The starting design was a 94-residue minibinder that laid its third and fourth helices, and the loop between them, against a largely helical face of a HEPN domain-containing protein from Hyphomicrobiales. All structures and outcomes described here were computed predictions, and none was measured in the laboratory.

Target sequence: MRPHLEKARQSLRSAGLLLQAADFDGAVNRAYYACYDAARAVLETIAHLDTREVKTHAGLIRLFNLKIVKPGLMPLAIGRLIGREEQLRLFADYGDGVQERAEAELAVVQATDFVTACADLIERDGGGMSP

Starting binder sequence: MDEELYEYLLELFMDSFPGYGRDRAEAVARIMVRKIEAHEGGFSNRDTAEIFADALFEATLADDDPDNLDDIIDPGQREFLRRFERELRRRLRR

Backbone model:
């Protein structure tokens, strides 16, 4: 069972509903949390790390970059997305500006790409012929 | 490289993230300056967020130190981004 991956998928579905309701800041928020939970699933499954010991979002993202992206387990173009999503979320939460539909839709598409790559990596690890 | 911008960003980073190692802060600041210098046009909020995120990403991938650096960044990220965005806007008005 991959409970973090299920949470990630739930967050993506919620992001889609928030887009429909024109809550673009909310959609960006859910897109990031989808990435965060998917990254936890990868770190626990692939790197065998207890992510409960990671105290901050930035710490988890750095650990993901070091353990998953740097060794080449994920393409750079996809691996960089979680950090971008987190910084965009901080602007959405704090912000002087209102998120627009086009920006929120892009964030959700990119989060979907990231979560899909995480799920594929986990599936290959559990179902692959070679380790 | 723009040494004045580099020193500003390094000082801002060290002030915002006091437990973050100076050598790593310097690496991040250098990357941020290069991205700002290469950037064309104005800086949207997405551009600002991506410059910082990408600099952290690239600095991490280039880091030869095997230490697992933790999570010191989070407490100061919102204020860092706000001050960083204001500085980029100021530079455009010049």
């Amino acid at each position: 069972m991959r409970p973090h991956l299920e949470k990630a998928r739930q967050s993506l579905r919620s992001a889609g509903l928030l887009l429909q309701a024109a809550d673009f800041d909310g959609a960006v928020n859910r897109a990031y949390y989808a990435c965060y939970d998917a990254a936890r699933a990868v770190l626990e499954t692939i790197a065998h790390l207890d992510t409960r010991e990671v105290k901050t979002h930035a710490g988890l993202i750095r650990l993901f970059n070091l353990k998953i992206v740097k060794p080449g387990l994920m393409p750079l173009a996809i691996g960089r997305l979680i950090g971008r999503e987190e910084q965009l979320r901080l602007f959405a939460d704090y912000g002087d500006g209102v998120q627009e539909r086009a920006e929120a839709e892009l964030a959700v598409v990119q989060a979907t790409d990231f979560v899909t790559a995480c799920a594929d990596l986990i599936e290959r690890d559990g179902g692959g012929m070679s380790p | 490289m723009d040494e004045e911008l580099y020193e500003y960003l390094l000082e801002l980073f060290m002030d915002s993230f006091p437990g973050y190692g100076r050598d790593r802060a310097e690496a991040v600041a250098r990357i941020m300056v290069r991205k700002i210098e290469a950037h064309e046009g104005g800086f949207s909020n997405r551009d600002t967020a991506e410059i910082f995120a990408d600099a952290l990403f690239e600095a991490t991938l280039a880091d030869d130190d095997p230490d697992n650096l933790d999570d010191i960044i989070d407490p100061g990220q919102r204020e860092f981004l706000r001050r960083f965005e204001r500085e980029l806007r100021r530079r455009l008005r010049r």

Along the binder's third helix, A53 sat against target G83, R84 and Q87, while the acidic E50, D54 and E58 faced the target's R80 and R84. Further along, binder F57 and L61 covered a patch around target V69. From the fourth helix, Q77 hydrogen-bonded to target E86 and Q87, and L81 rested on target L90 and F91. Each round made two replacements in the best binder so far, the incumbent.

Round 1 combined F52W with L61F and came out far behind the starting design in the prediction. The tryptophan stayed against target Q87 and added a hydrogen bond to it. The phenylalanine reached target L76, but gave up the leucine's contact with N65 and its backbone hydrogen bond to K70. Either larger ring may have disturbed the seating of the third helix, and neither was kept.

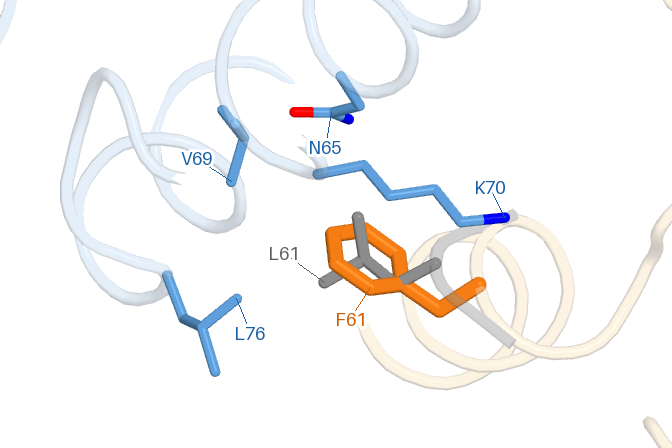
L61F beside target N65, V69, K70 and L76, with the old side chain gray, the new one orange and target residues blue. Each close-up shows one of several predicted models, with close polar atoms joined by dashes; the text goes by what most predictions agree on, which may be fewer bonds.

In round 2, D54W and R82I scored far below the incumbent. Binder D54 had formed salt bridges with target R80 and R84, whereas tryptophan merely lay against R80, and the neighboring bridge from binder E58 also vanished. The isoleucine only grazed target Y94, where the arginine had rested. Removing an acid from between two arginines was a plausible cost.

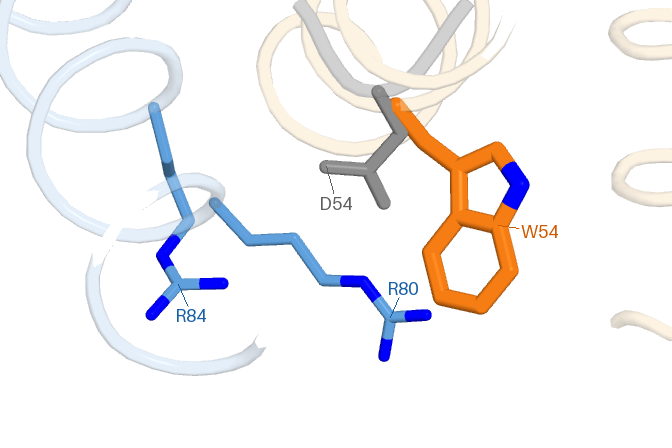
D54W with target R80 and R84.

Round 3 introduced L61K and L81N, giving what was expected to be a much weaker binder. The lysine left target N65, V69 and K70 and only brushed L66. The asparagine kept target F91 but exchanged L90 for Y94. Both replacements put polar groups where leucines had covered nonpolar surface, which probably suited neither site.

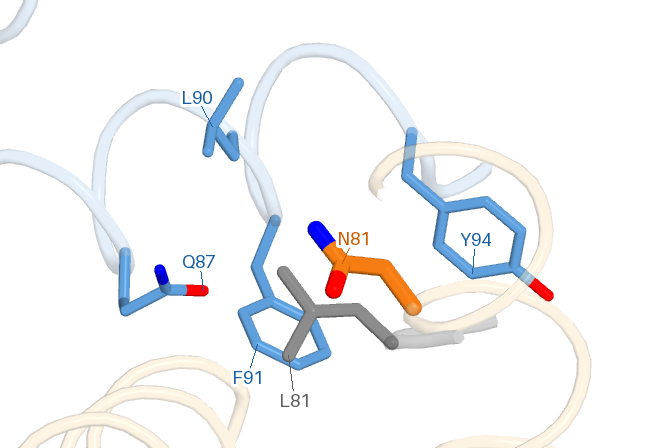
L81N among target Q87, L90, F91 and Y94.

With A53T and N68D, round 4 fell far behind in the prediction. Binder position 68 had no lasting contact with the target in either form. At position 53, threonine still met target G83 and R84 but lost Q87. Alanine opposite a glycine lets two helices approach closely, and a branched side chain may have wedged them apart.

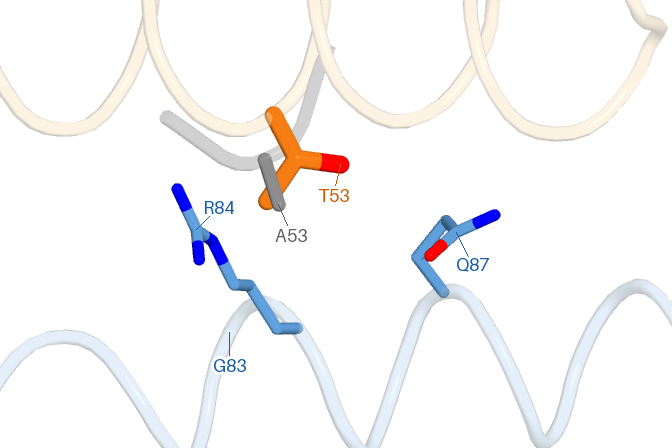
A53T facing target G83, R84 and Q87.

Round 5 paired A49V with Q77F and scored about level with the incumbent, which stayed in place. Valine added target L88 to the alanine's contacts with Q87 and F91. Phenylalanine surrendered the glutamine's hydrogen bonds to target E86 and Q87, lying instead against A58, Q87 and L90. The added nonpolar contact may have offset the lost polar bonds.

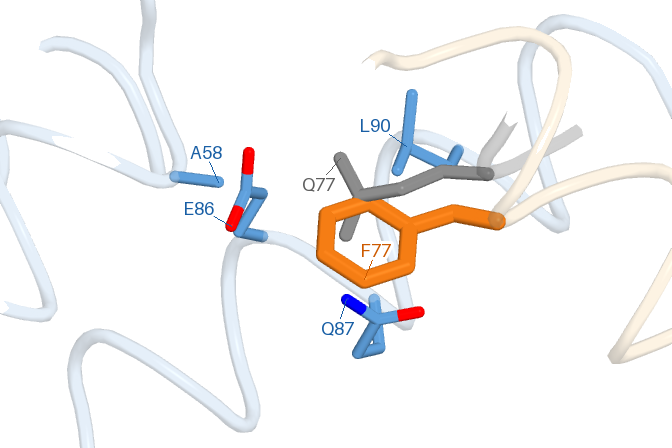
Q77F with target A58, E86, Q87 and L90.

A53I and D71L, in round 6, scored far below the incumbent. The variant could not be placed reliably on the target, so its contacts were unknown. Binder D71 had touched target T56, but the likelier trouble was isoleucine in the tight space opposite target G83, consistent with the earlier threonine result.

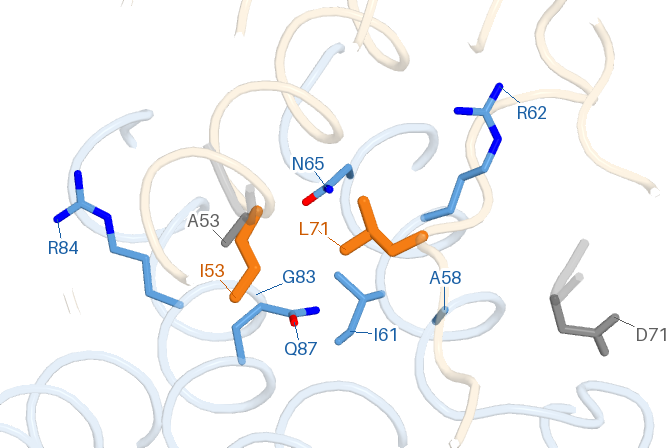
D71L and A53I superimposed on the earlier design's pose, with target A58, I61, R62, N65, G83, R84 and Q87.

Round 7 tried D54N and R78V, and the prediction put the pair far behind. Asparagine still reached target R80 and R84, but through neutral hydrogen bonds in place of salt bridges. Valine removed a positive charge from near target R89 and touched Y94, yet lost the arginine's contact with L90 and its bridge to D93. Lost charge pairing at either site could have accounted for the decline.

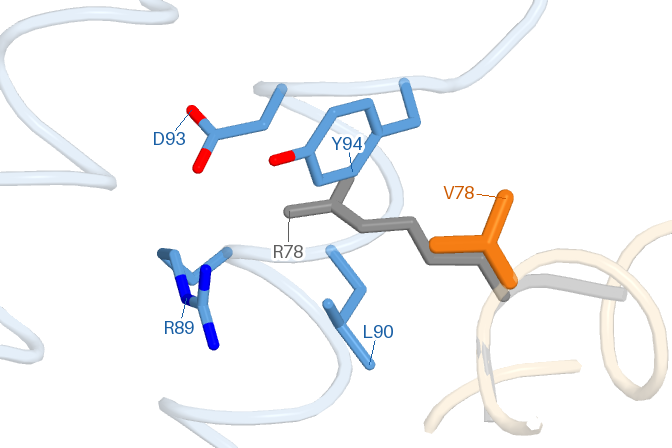
R78V near target R89, L90, D93 and Y94.

In round 8, T60E and D71N left the prediction essentially unchanged and were not adopted. Binder T60 had hydrogen-bonded to target R62 and touched L66; glutamate lay along R62 and bonded to N65 instead. The asparagine let go of target T56, suggesting that this loop contact mattered little.

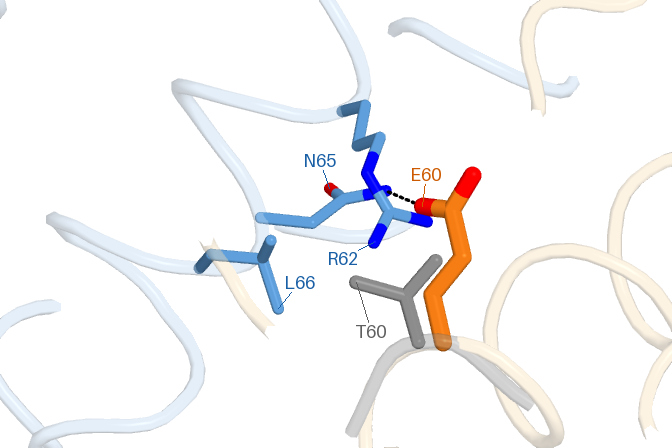
T60E beside target R62, N65 and L66.

Round 9 placed T60D and D71T at the same positions and again scored on a par with the incumbent. Aspartate formed a salt bridge with target R62 and a hydrogen bond with N65, while threonine made no persistent contact. The new bridge brought no evident net gain, perhaps because burying charges also strips them of water. The starting design remained the incumbent.

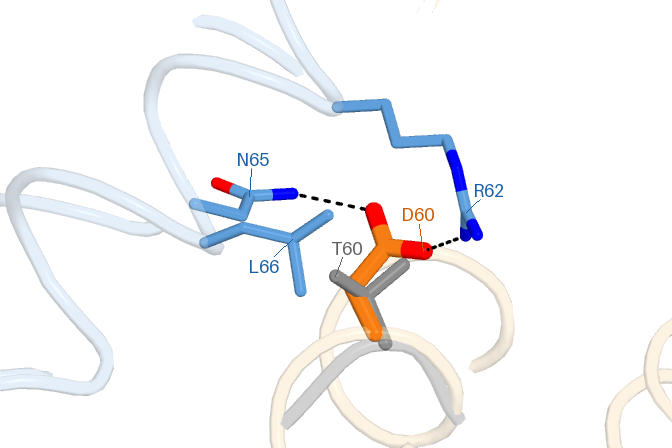
T60D beside target R62, N65 and L66.

Round 10 brought R46Q and E85K, and the variant came out ahead in the prediction. Glutamine gave up the arginine's salt bridge and hydrogen bond to target E103, only skimming that region. Lysine kept the contact with target F91 and gained a salt bridge to D96, while binder N45 picked up hydrogen bonds to target D96 and the G97 backbone. A positive charge probably suited this acidic loop better than a negative one, although neither replacement was tested alone. Both passed into the new incumbent.

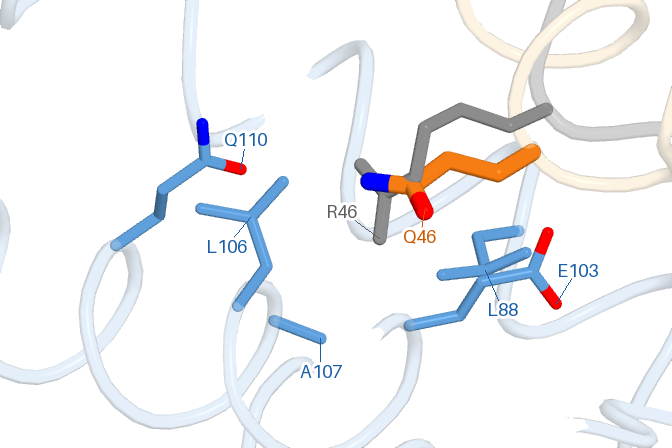
R46Q with target L88, E103, L106, A107 and Q110.

Q77H and R78M followed in round 11 and scored below that incumbent. Histidine preserved the hydrogen bond to target Q87 and the contact with L90. Methionine spread over target L90, F91, Y94 and G95, where arginine had met just Y94. However, binder D74 lost its hydrogen bonds to the backbone of target H57 and A58, which may have outweighed the broader packing.

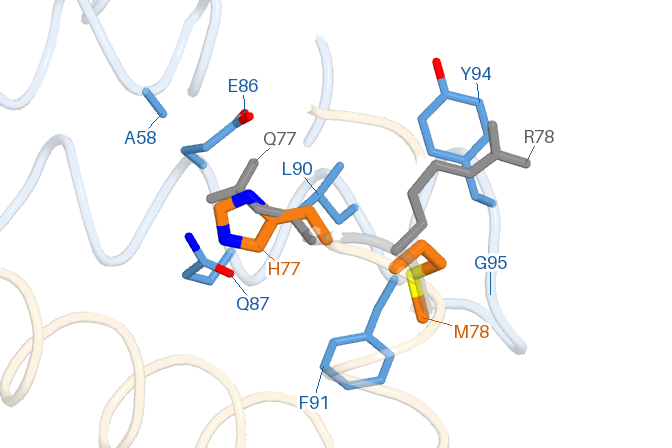
R78M and Q77H with target A58, E86, Q87, L90, F91, Y94 and G95.

The variant of round 12, carrying S16F and L56K, was expected to be a stronger binder than the incumbent. Direct contacts did not explain this: binder position 16, in the first helix, had no steady contact before or after, and the lysine only brushed target E86 and Q87, much as leucine had brushed Q87. The effect may have been indirect, since binder T60 gained a backbone hydrogen bond to target K70, and binder L61 and D64 settled against target L76 and L66, respectively. Both replacements were carried forward.

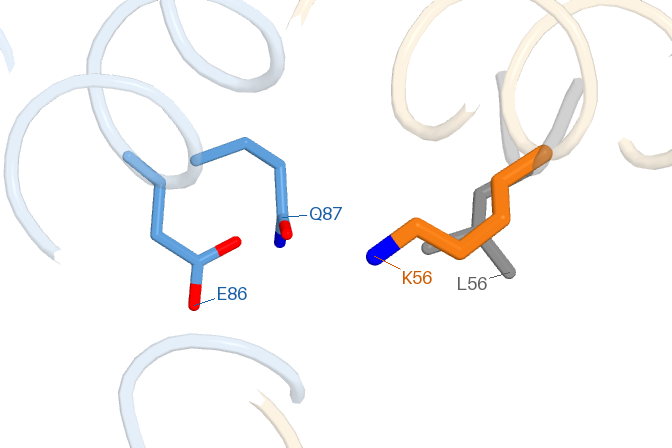
L56K near target E86 and Q87.

Round 13 made the replacements E50Y and A53E, which scored far below the new incumbent. Tyrosine kept the contact with target R84 and added L88. Glutamate hydrogen-bonded to target Q87 but brought its charge close to E86. Repulsion may thus have compounded the crowding suspected whenever binder A53 was enlarged.

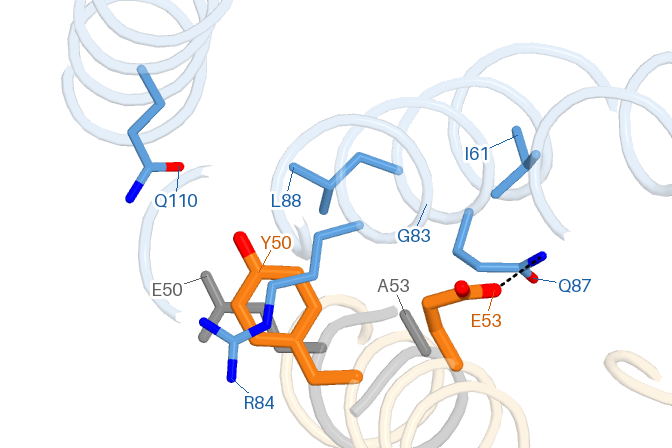
A53E and E50Y with target I61, G83, R84, Q87, L88 and Q110.

For round 14, D70H was joined to R78I, and the design came out far behind in the prediction. Histidine lost the aspartate's contact with target K55, removing an acid from beside a lysine. Isoleucine retained target Y94 and added L90. As in round 11, extra nonpolar contact from binder position 78 did not make for a better design.

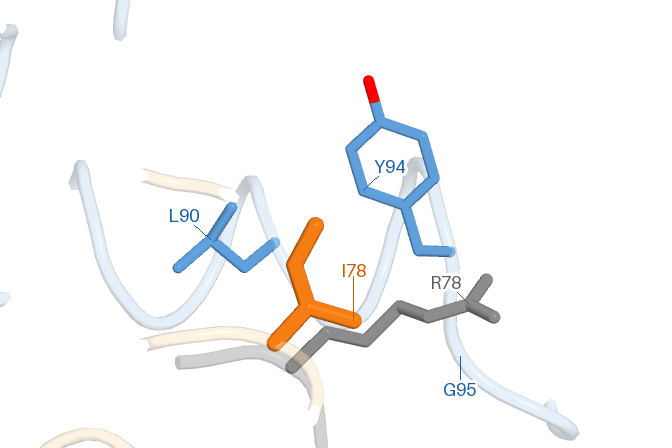
R78I against target L90, Y94 and G95.

E50D and F52Q, the replacements of round 15, were expected to give a much weaker binder. Aspartate gained a salt bridge to target R84, but glutamine scarcely reached Q87, against which the phenylalanine had lain. Loss of the aromatic ring seemed the likelier cause, though the shorter acid could not be cleared.

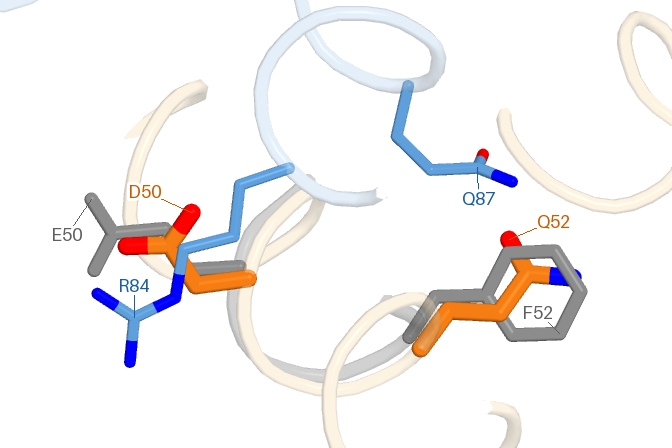
E50D and F52Q with target R84 and Q87.

Round 16 tested I73S with Q77A and scored far below the incumbent. Binder I73 had made only glancing contact with target T56, and serine made none that lasted. Alanine lost the hydrogen bonds to target E86 and Q87 and most of the contact with L90. Unlike the phenylalanine of round 5, it offered no packing in return, which may explain the difference.

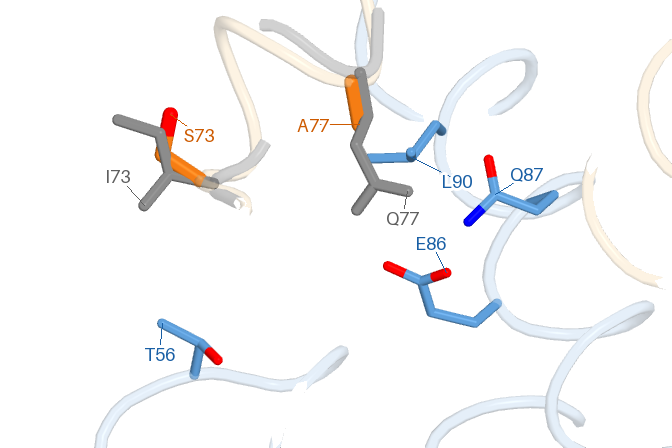
Q77A and I73S with target T56, E86, Q87 and L90.

In round 17, A49Y and E50Y landed far behind in the prediction. The tyrosine at 49 touched target L88 and F91 but lost Q87, and the one at 50 lay on target R84 and L88. Binder T48 also came away from target F91. Valine had been tolerated at position 49, so two adjacent rings may simply have been too bulky.

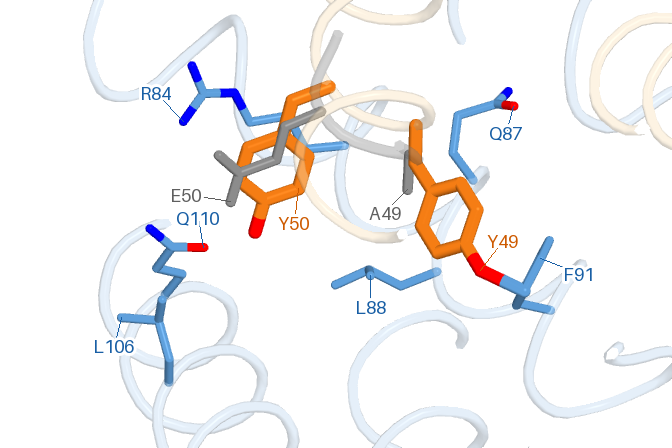
A49Y and E50Y with target R84, Q87, L88, F91, L106 and Q110.

Round 18 combined D54T and D70E, and much weaker binding was predicted. Threonine replaced the salt bridges to target R80 and R84 with a hydrogen bond to R80 alone. Glutamate kept the charge at binder position 70, but left target K55 and only grazed T56. The result again suggested that the arginine pair favored an acid at position 54.

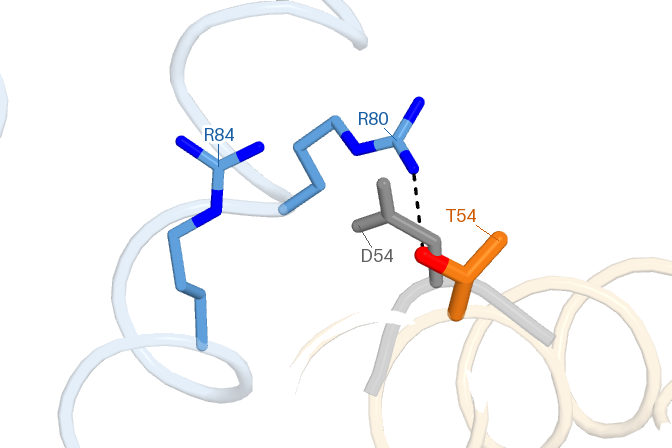
D54T with target R80 and R84.

R78M and L81V, in round 19, scored far below the incumbent. Methionine again spread across target L90, F91 and Y94, but valine, shorter than leucine, kept F91 and lost L90. Binder N45 and T48 also parted from target F91. The drop was larger than when R78M accompanied Q77H, hinting that the leucine's reach mattered, although the incumbents differed.

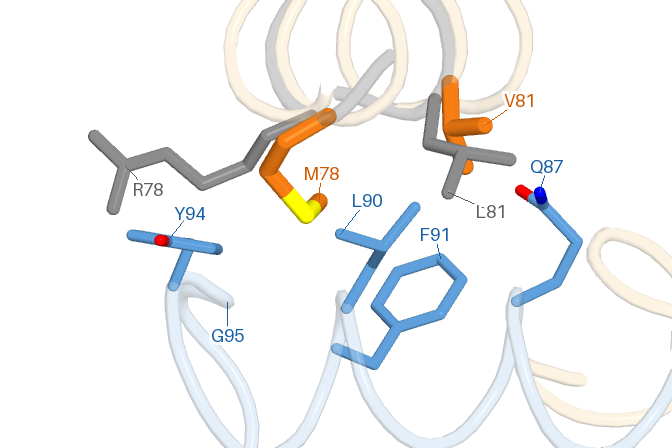
R78M and L81V with target Q87, L90, F91, Y94 and G95.

The best design overall was the one from round 12, carrying S16F, R46Q, L56K and E85K. It came out far ahead of the starting design in the prediction, and its interface was modelled with confidence.

Final binder sequence: MDEELYEYLLELFMDFFPGYGRDRAEAVARIMVRKIEAHEGGFSNQDTAEIFADAKFEATLADDDPDNLDDIIDPGQREFLRRFKRELRRRLRR

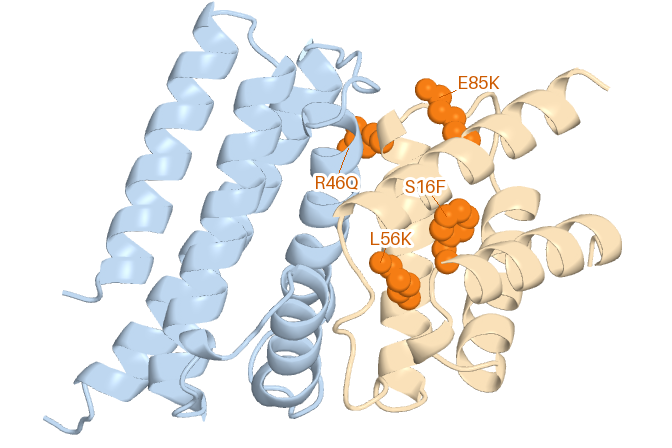
The whole final complex, with the target pale blue, the binder pale orange and the side chains that differ from the start as orange spheres.

Because replacements always came in pairs, the preferences of single positions remained inferences. On the binder's third helix, the predictions favored a very small side chain at 53 opposite target G83, an acid at 54 between target R80 and R84, and alanine or valine at 49. They also favored keeping binder F52 against target Q87 and binder L61 near target V69 and L76. Binder F57 and E58 contacted the target in both the starting and final designs but were never varied. On the fourth helix, the preference was for leucine at 81 over target L90 and F91, and for a residue at 77 able to bond to or cover target Q87, with glutamine unsurpassed.

The predicted gains came from outside this core, with Q46 and K85 together and then F16 and K56 together, although the bridge from binder K85 to target D96 did not persist in the final model. Binder positions 60 and 71 accepted other polar residues. The predictions disfavored designs that enlarged binder A53, neutralized D54, shortened L81, or traded R78 for a nonpolar side chain, and added bulk or an extra contact was no dependable sign of improvement.